Interviewer: The target is a DUF4440 domain-containing protein from Delftia: MVNNMAMAQLPDLDMHGGDDHLLQHLQALEVRLHDPQVRSDAGQLQALLHEGFLEFGRSGGVHDKADTVGSLGAAVQPQPPLQLVADGFALARLGPDSALLTYRSASVAEDGTAGRHTLRSSVWLRTALGWQMRFHQGTPTAPFDLAASMP

The starting binder is: NEILRRLLRRVRRALRRIRRRIRYYARRARRSGGRRARRKLRRYRIQYLLFRQFKYAIRSMMEEGNSTEAQRRQLAARLQRYQRALARAEQ

Backbone model:
């Protein structure tokens, strides 16, 4: 089925810069927030999270920016080694300074087993400080094949 | 920044190698009796996603231009761990 391969690919090269550039940019910022080093750095969180940041976590918890930044001071480093792996990023502009980014994720152990499959959405706002995440939601979902839509 | 550019080149090289392995095992997986090839394909697809995430993190850090030396050293250590995992997948 040719359609499955076409749906799996990012849009054509962004010769004109528009939504392809923004998708790549927001995807990079989103993935930075998955990085434990970034999540333990109050300065980076302050820069990436909007003052009104709100999250509905995959377990049903509700967290704001203060909750997210504040957890740094209490944390012993989390046990290694689950890596969050994300795929299927898509961008929808909601306005000139707002965008919806959707994707799916799984946590992958060192031996390659995947679990915690999650559908994810984030709203990003452009502010004087750059693009900042205003909202995130994770929704548990059934297992899926990682990178099955690769070109 | 020279350190980040070096790390990015290493990640891009690994991604090219991983994509070649994905193409190779995708062809093998279509054959009857291709169970081992399908297992290899799944492992390489996971490795591709991990290295691509690493690439995006490096590019974001370069675009902002405010990384510290400690952050860059930790990024290098993470890359070394990913490269060891890739070597295991290639066996």
């Amino acid at each position: 089925m040719v359609n499955n391969m076409a749906m799996a690919q990012l849009p054509d090269l962004d010769m004109h810069g528009g939504d392809d550039h923004l998708l790549q940019h927001l995807q990079a910022l989103e993935v930075r927030l998955h990085d434990p080093q970034v999540r333990s750095d109050a300065g980076q969180l302050q820069a990436l999270l909007h003052e009104g940041f709100l999250e509905f976590g995959r377990s049903g918890g509700v967290h704001d920016k203060a909750d997210t930044v504040g957890s740094l001071g209490a944390a012993v480093q989390p046990q290694p080694p689950l890596q969050l792996v994300a795929d299927g990023f898509a961008l929808a502009r909601l306005g000139p300074d707002s965008a919806l980014l959707t994707y799916r994720s799984a946590s992958v152990a060192e031996d390659g087993t995947a679990g915690r499959h999650t559908l994810r959405s984030s709203v990003w706002l452009r502010t004087a400080l750059g693009w900042q995440m205003r909202f995130h939601q994770g929704t548990p979902t059934a297992p899926f094949d990682l990178a099955a839509s690769m070109p | 920044n020279e350190i980040l550019r070096r790390l990015l080149r290493r990640v891009r090289r690994a991604l090219r190698r991983i994509r070649r392995r994905i193409r190779y095992y995708a062809r093998r997986a279509r054959r009857s009796g291709g169970r081992r090839a399908r297992r290899k394909l799944r492992r390489y697809r996971i490795q591709y996603l991990l290295f691509r995430q690493f690439k995006y993190a490096i590019r974001s850090m370069m675009e902002e231009g405010n990384s510290t030396e400690a952050q860059r050293r930790q990024l290098a250590a993470r890359l070394q761990r990913y490269q060891r995992a890739l070597a295991r997948a290639e066996q």

Every structure and outcome we discuss is a computed prediction, and none has been measured.

The first change is Y56G, in the binder's second helix. The starting design has no reliable pose, so the tyrosine has no clear partner. Would you expect this to help the binder engage the target?

Designer: No, predicted engagement seems unaffected. The glycine makes no consistent contact, and the starting design remains the baseline.

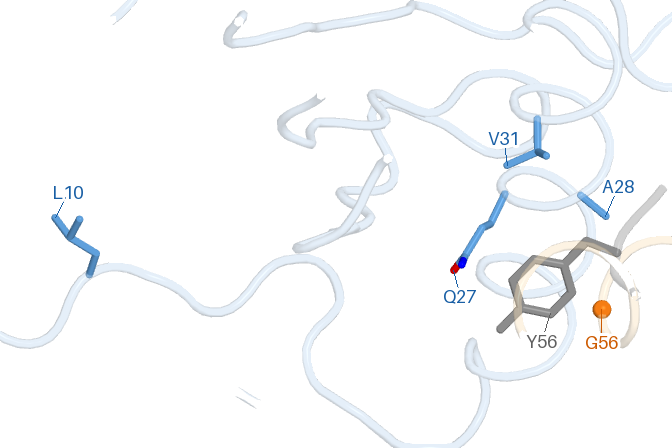
Y56G beside target Q27, A28 and V31, with the old side chain gray, the new one orange and target residues blue. In every panel, a dashed line is a polar contact in that particular model; the text follows the consensus of the predictions, so the two can differ.

Interviewer: Binder R78, in the third helix, also has no clear partner. Is predicted binding worse or better with R78Y?

Designer: Worse. The change swaps a positive charge for an aromatic ring, but with neither design settling into place, contacts can't explain the result.

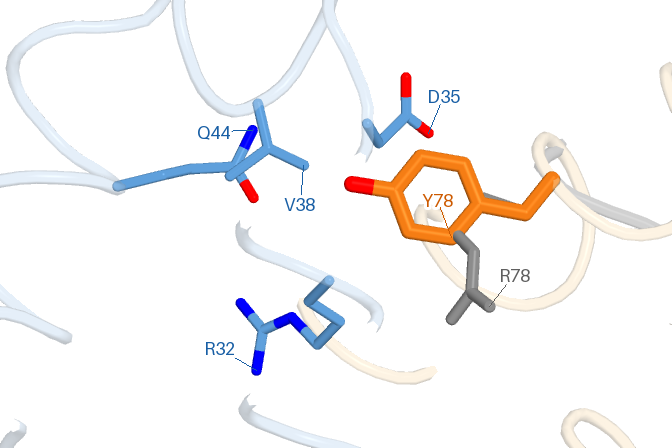
R78Y near target R32, D35 and V38, with the old binder superimposed on the new pose.

Interviewer: Binder R52, in the second helix, likewise has no defined contacts. Is the R52F mutant predicted to improve on the baseline?

Designer: Yes, it's an improvement and becomes the baseline. The phenylalanine only grazes target Q27, which hardly explains the gain. Removing a charge from this very positive binder may help it settle against the target.

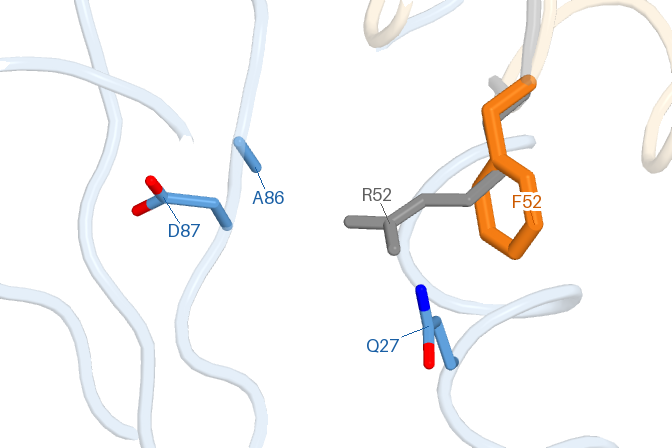
R52F with target Q27, A86 and D87.

Interviewer: In this baseline, binder R78 forms a salt bridge with D35, in a target loop. Is R78S a favourable change?

Designer: No, it's predicted to be strongly unfavourable, and the pose becomes uncertain. Serine is short and uncharged, so it can't replace the salt bridge, which probably helps anchor the binder.

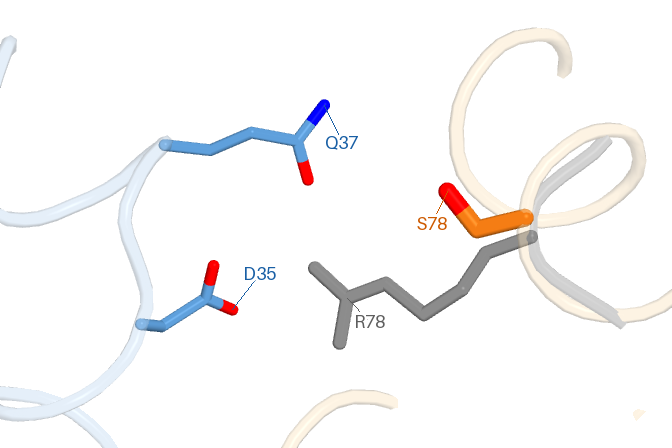
R78S with target D35 and Q37, the mutant superimposed on the earlier design's pose.

Interviewer: One turn away, binder Q74 rests against target Q37. Would you expect Q74K to help?

Designer: Yes, it should help, and we carry it forward. Lysine still rests on Q37. Elsewhere, binder Y56 gains packing against target V31, and binder R88 gains a hydrogen bond to the backbone of target E110. The benefit may come from a small adjustment of the whole interface.

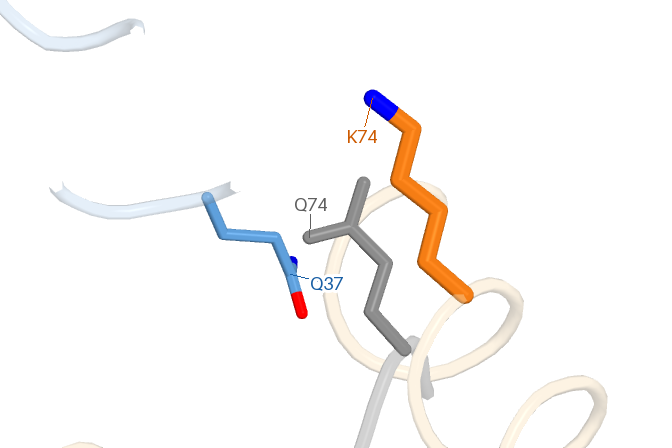
Q74K with target Q37.

Interviewer: Binder R78 now has both its salt bridge to target D35 and a hydrogen bond to target Q37. Is predicted binding worse or better with R78K?

Designer: Worse. Lysine lies against D35 and keeps the salt bridge, but the bond to Q37 goes, as does the packing of binder Y56 on target V31. Arginine's broad, branched tip can probably serve two partners more easily than lysine's single amino group.

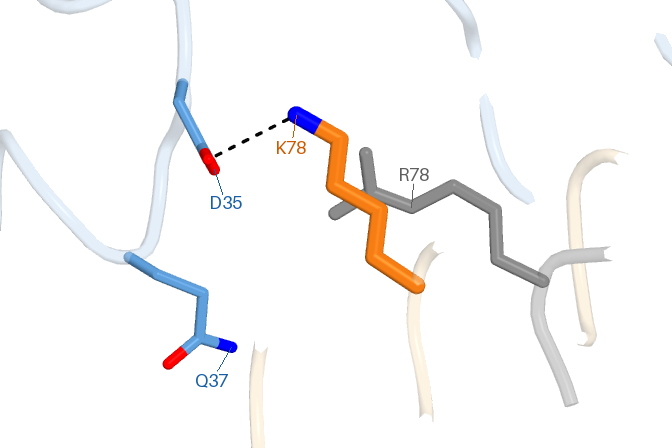
R78K with target D35 and Q37.

Interviewer: Binder E2, in the first helix, has no lasting contact with the target. Is the E2R mutant predicted to be an improvement?

Designer: No, it's roughly equal, so the baseline stays. Arginine finds no partner either. The bond from binder R88 to target E110 disappears, which suggests it contributes little.

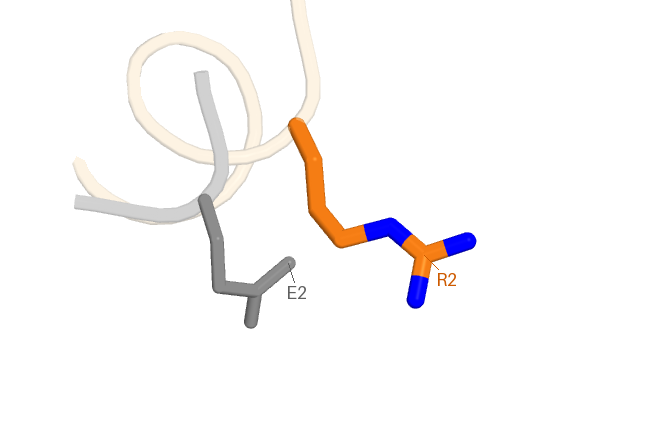
E2R, with no target residue close enough to be drawn.

Interviewer: Binder Y82, in the third helix, hydrogen-bonds to Q83 on a target strand. Is Y82R favourable?

Designer: No, it's predicted to be very unfavourable, and there's no longer a dependable pose. Arginine can donate hydrogen bonds too, so the site probably needs the shape of tyrosine, whose rigid ring holds its hydroxyl in position.

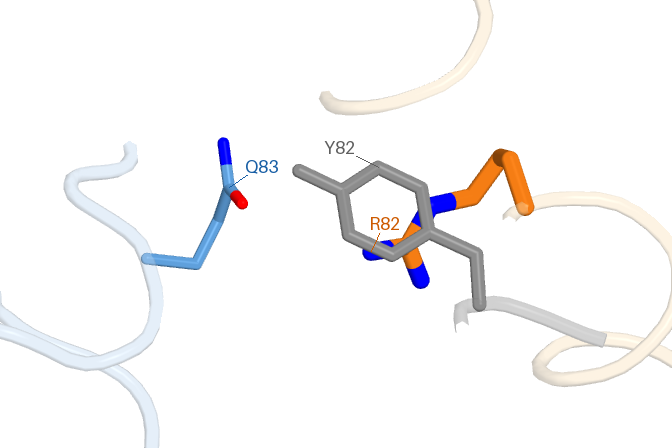
Y82R with target Q83.

Interviewer: Back to binder R78, with its links to target D35 and Q37. Would you expect R78Q to help?

Designer: No, it should hinder engagement severely, and the binder loses its defined placement. Glutamine is polar but neutral. Since serine also fares badly and lysine costs less, positive charge looks like the main requirement.

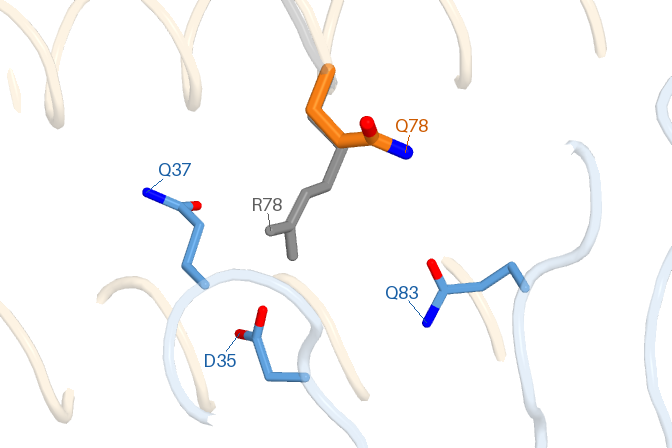
R78Q with target D35, Q37 and Q83, the mutant superimposed on the earlier design's pose.

Interviewer: Binder Y56 sits against A28 and V31, on a target helix. Is predicted binding worse or better with Y56L?

Designer: Much better, and this is the new baseline. Leucine packs against target Q27 and A28. Binder Q71 gains a hydrogen bond to target D41, while the bonds from binder R78 to target Q37 and from binder R88 to target E110 are lost.

A smaller nonpolar side chain may fit this helix more comfortably and let the binder reseat. Glycine brings no gain in the starting design, perhaps because it leaves nothing to pack, though the uncertain pose there limits the comparison.

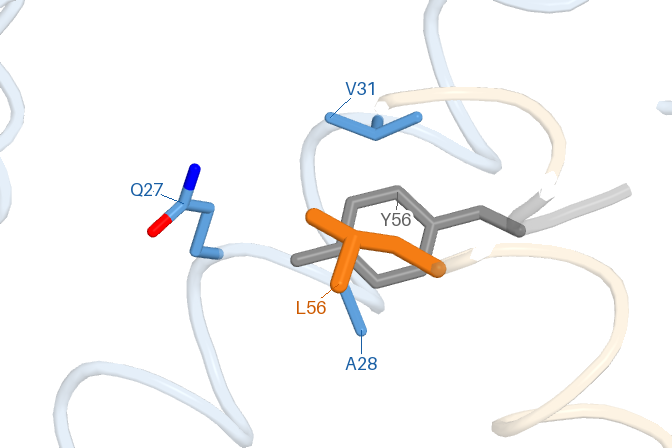
Y56L with target Q27, A28 and V31.

Interviewer: Binder Q71, in the third helix, now has that hydrogen bond to target D41. Is the Q71Y mutant predicted to improve on the baseline?

Designer: No, it's a step backward. Tyrosine leans on target V38 instead, and that packing apparently doesn't make up for the lost bond.

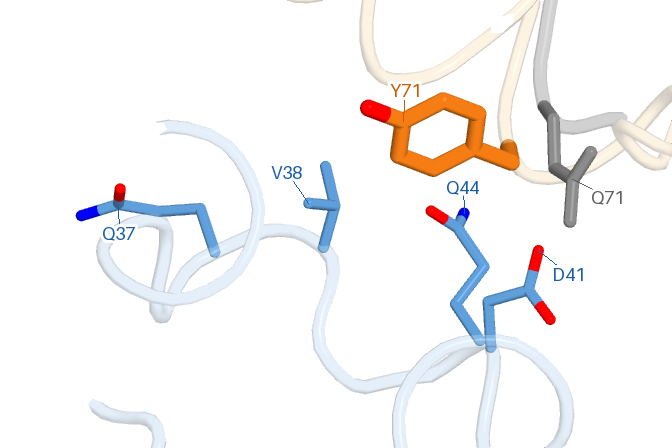
Q71Y with target Q37, V38, D41 and Q44.

Interviewer: Binder R42, in the second helix, makes no persistent target contact. Is R42K favourable?

Designer: It's predicted to be neutral, and we keep arginine. Lysine preserves the charge and only brushes target D145, probably too lightly to matter.

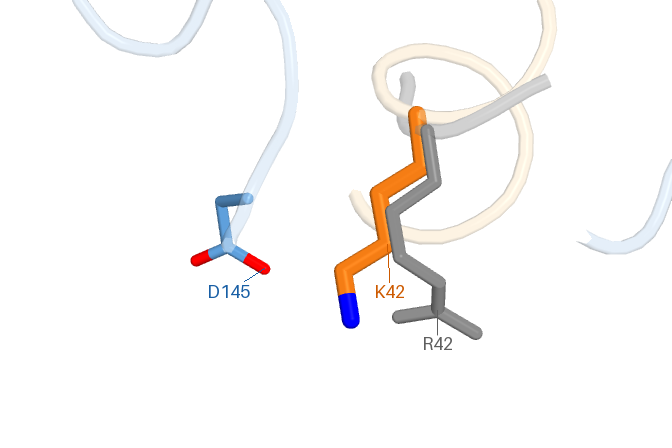
R42K with target D145.

Interviewer: Binder R81, in the third helix, just grazes target Q83. Would you expect R81L to help?

Designer: No, predicted engagement seems unaffected, so the baseline holds. Leucine has no regular contact. Unlike its neighbour Y82, this binder residue appears peripheral.

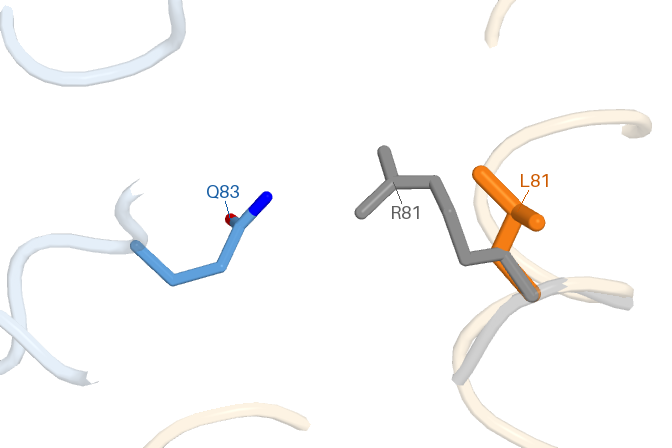
R81L with target Q83.

Interviewer: Binder M61, in the second helix, makes faint contact with target R32. Is predicted binding worse or better with M61L?

Designer: Neither, it's about the same, and methionine stays. Leucine does pack against R32, but an added contact needn't bring a gain. Either nonpolar side chain seems acceptable.

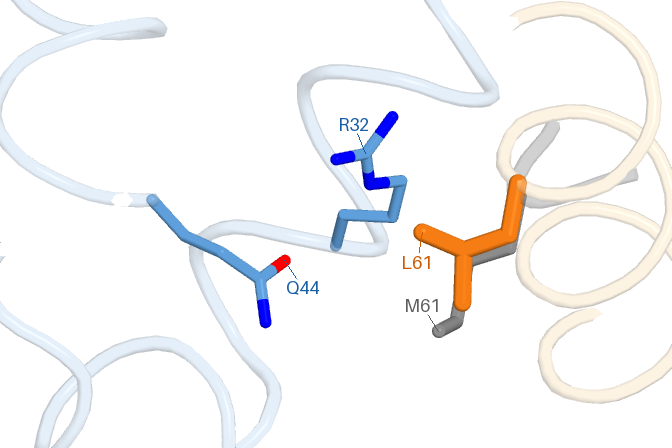
M61L with target R32 and Q44.

Interviewer: Nearby, binder E64 forms a salt bridge with target R32. Is the E64D mutant predicted to be an improvement?

Designer: No, it's a setback. Aspartate keeps the salt bridge, so the contacts alone don't explain it. Being one carbon shorter, it may reach R32 with poorer geometry, and it's generally less suited to helices than glutamate.

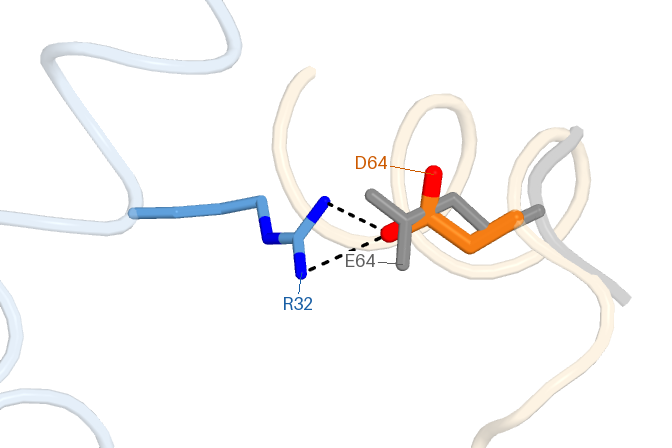
E64D with target R32.

Interviewer: In the current baseline, binder R78 has only its salt bridge to target D35. Is R78K favourable in this setting?

Designer: It's predicted to be neutral, and arginine stays. Lysine keeps the salt bridge. The earlier penalty may have come from losing the bond to target Q37, which this baseline already lacks. The same change can fare differently once its surroundings shift.

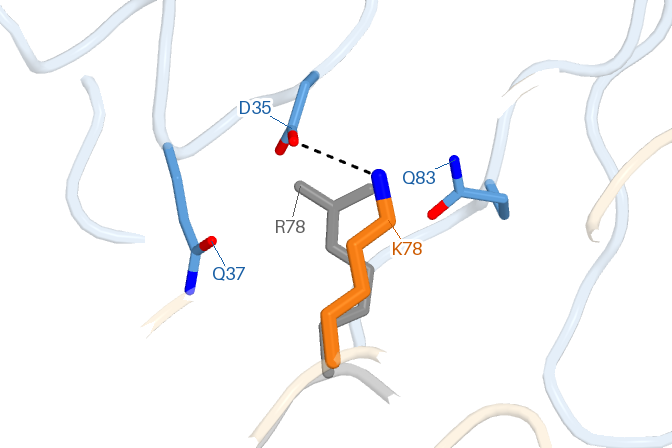
R78K with target D35, Q37 and Q83.

Interviewer: Returning to binder Q71 and its hydrogen bond to target D41, would you expect Q71H to help?

Designer: No, it should hinder engagement. Histidine only skims target D41 and Q44, without the hydrogen bond. As with tyrosine, a rigid ring seems unable to place a donor where flexible glutamine can.

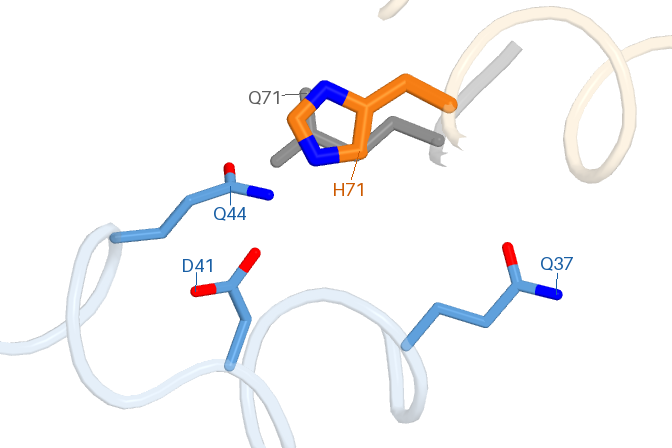
Q71H with target Q37, D41 and Q44.

Interviewer: Which design is best overall?

Designer: The one carrying R52F+Q74K+Y56L. It's predicted to bind far better than the starting design, with a confidently modelled interface.

Its sequence is: NEILRRLLRRVRRALRRIRRRIRYYARRARRSGGRRARRKLRRYRIQYLLFFQFKLAIRSMMEEGNSTEAQRRKLAARLQRYQRALARAEQ

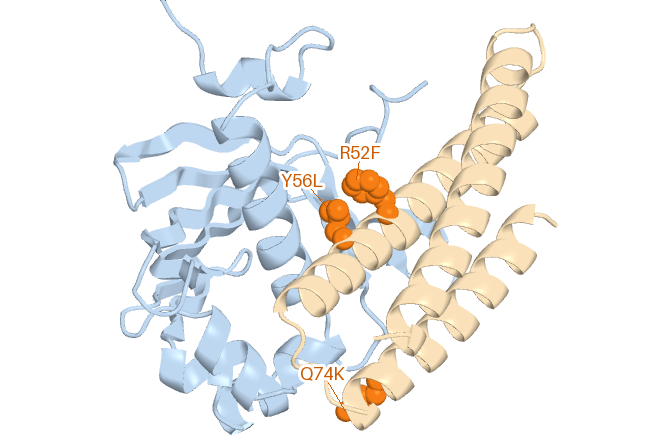
The final complex, with the target pale blue, the binder pale orange and side chains that differ from the start as orange spheres.

Interviewer: What does this target want from a binder?

Designer: The predictions favour a nonpolar face supported by well-placed polar contacts. Binder L56 fits against target Q27 and A28, where leucine does better than tyrosine. Binder I46, L49 and L50 together cover target Q83, V85, V108, L146 and A147, while binder I22 and Y48 meet target M150. Binder R45 and Q53 hydrogen-bond to the target's backbone, and binder S60 to target R32. Of these binder positions, only 56 is varied, so the others' roles rest on the modelled structure.

The polar preferences are specific. Binder position 78 needs a positive charge for target D35, with arginine the safer choice. The predictions also favour binder Y82 for target Q83, binder E64 for target R32 and binder Q71 for target D41. Binder K74 against target Q37 is preferred to glutamine, and binder F52 to arginine, despite its marginal contact.

On the binder, the predictions argue against neutral residues at 78, arginine at 82, rings at 71 and a shorter acid at 64. The changes tried at 2, 42, 61 and 81 make little predicted difference.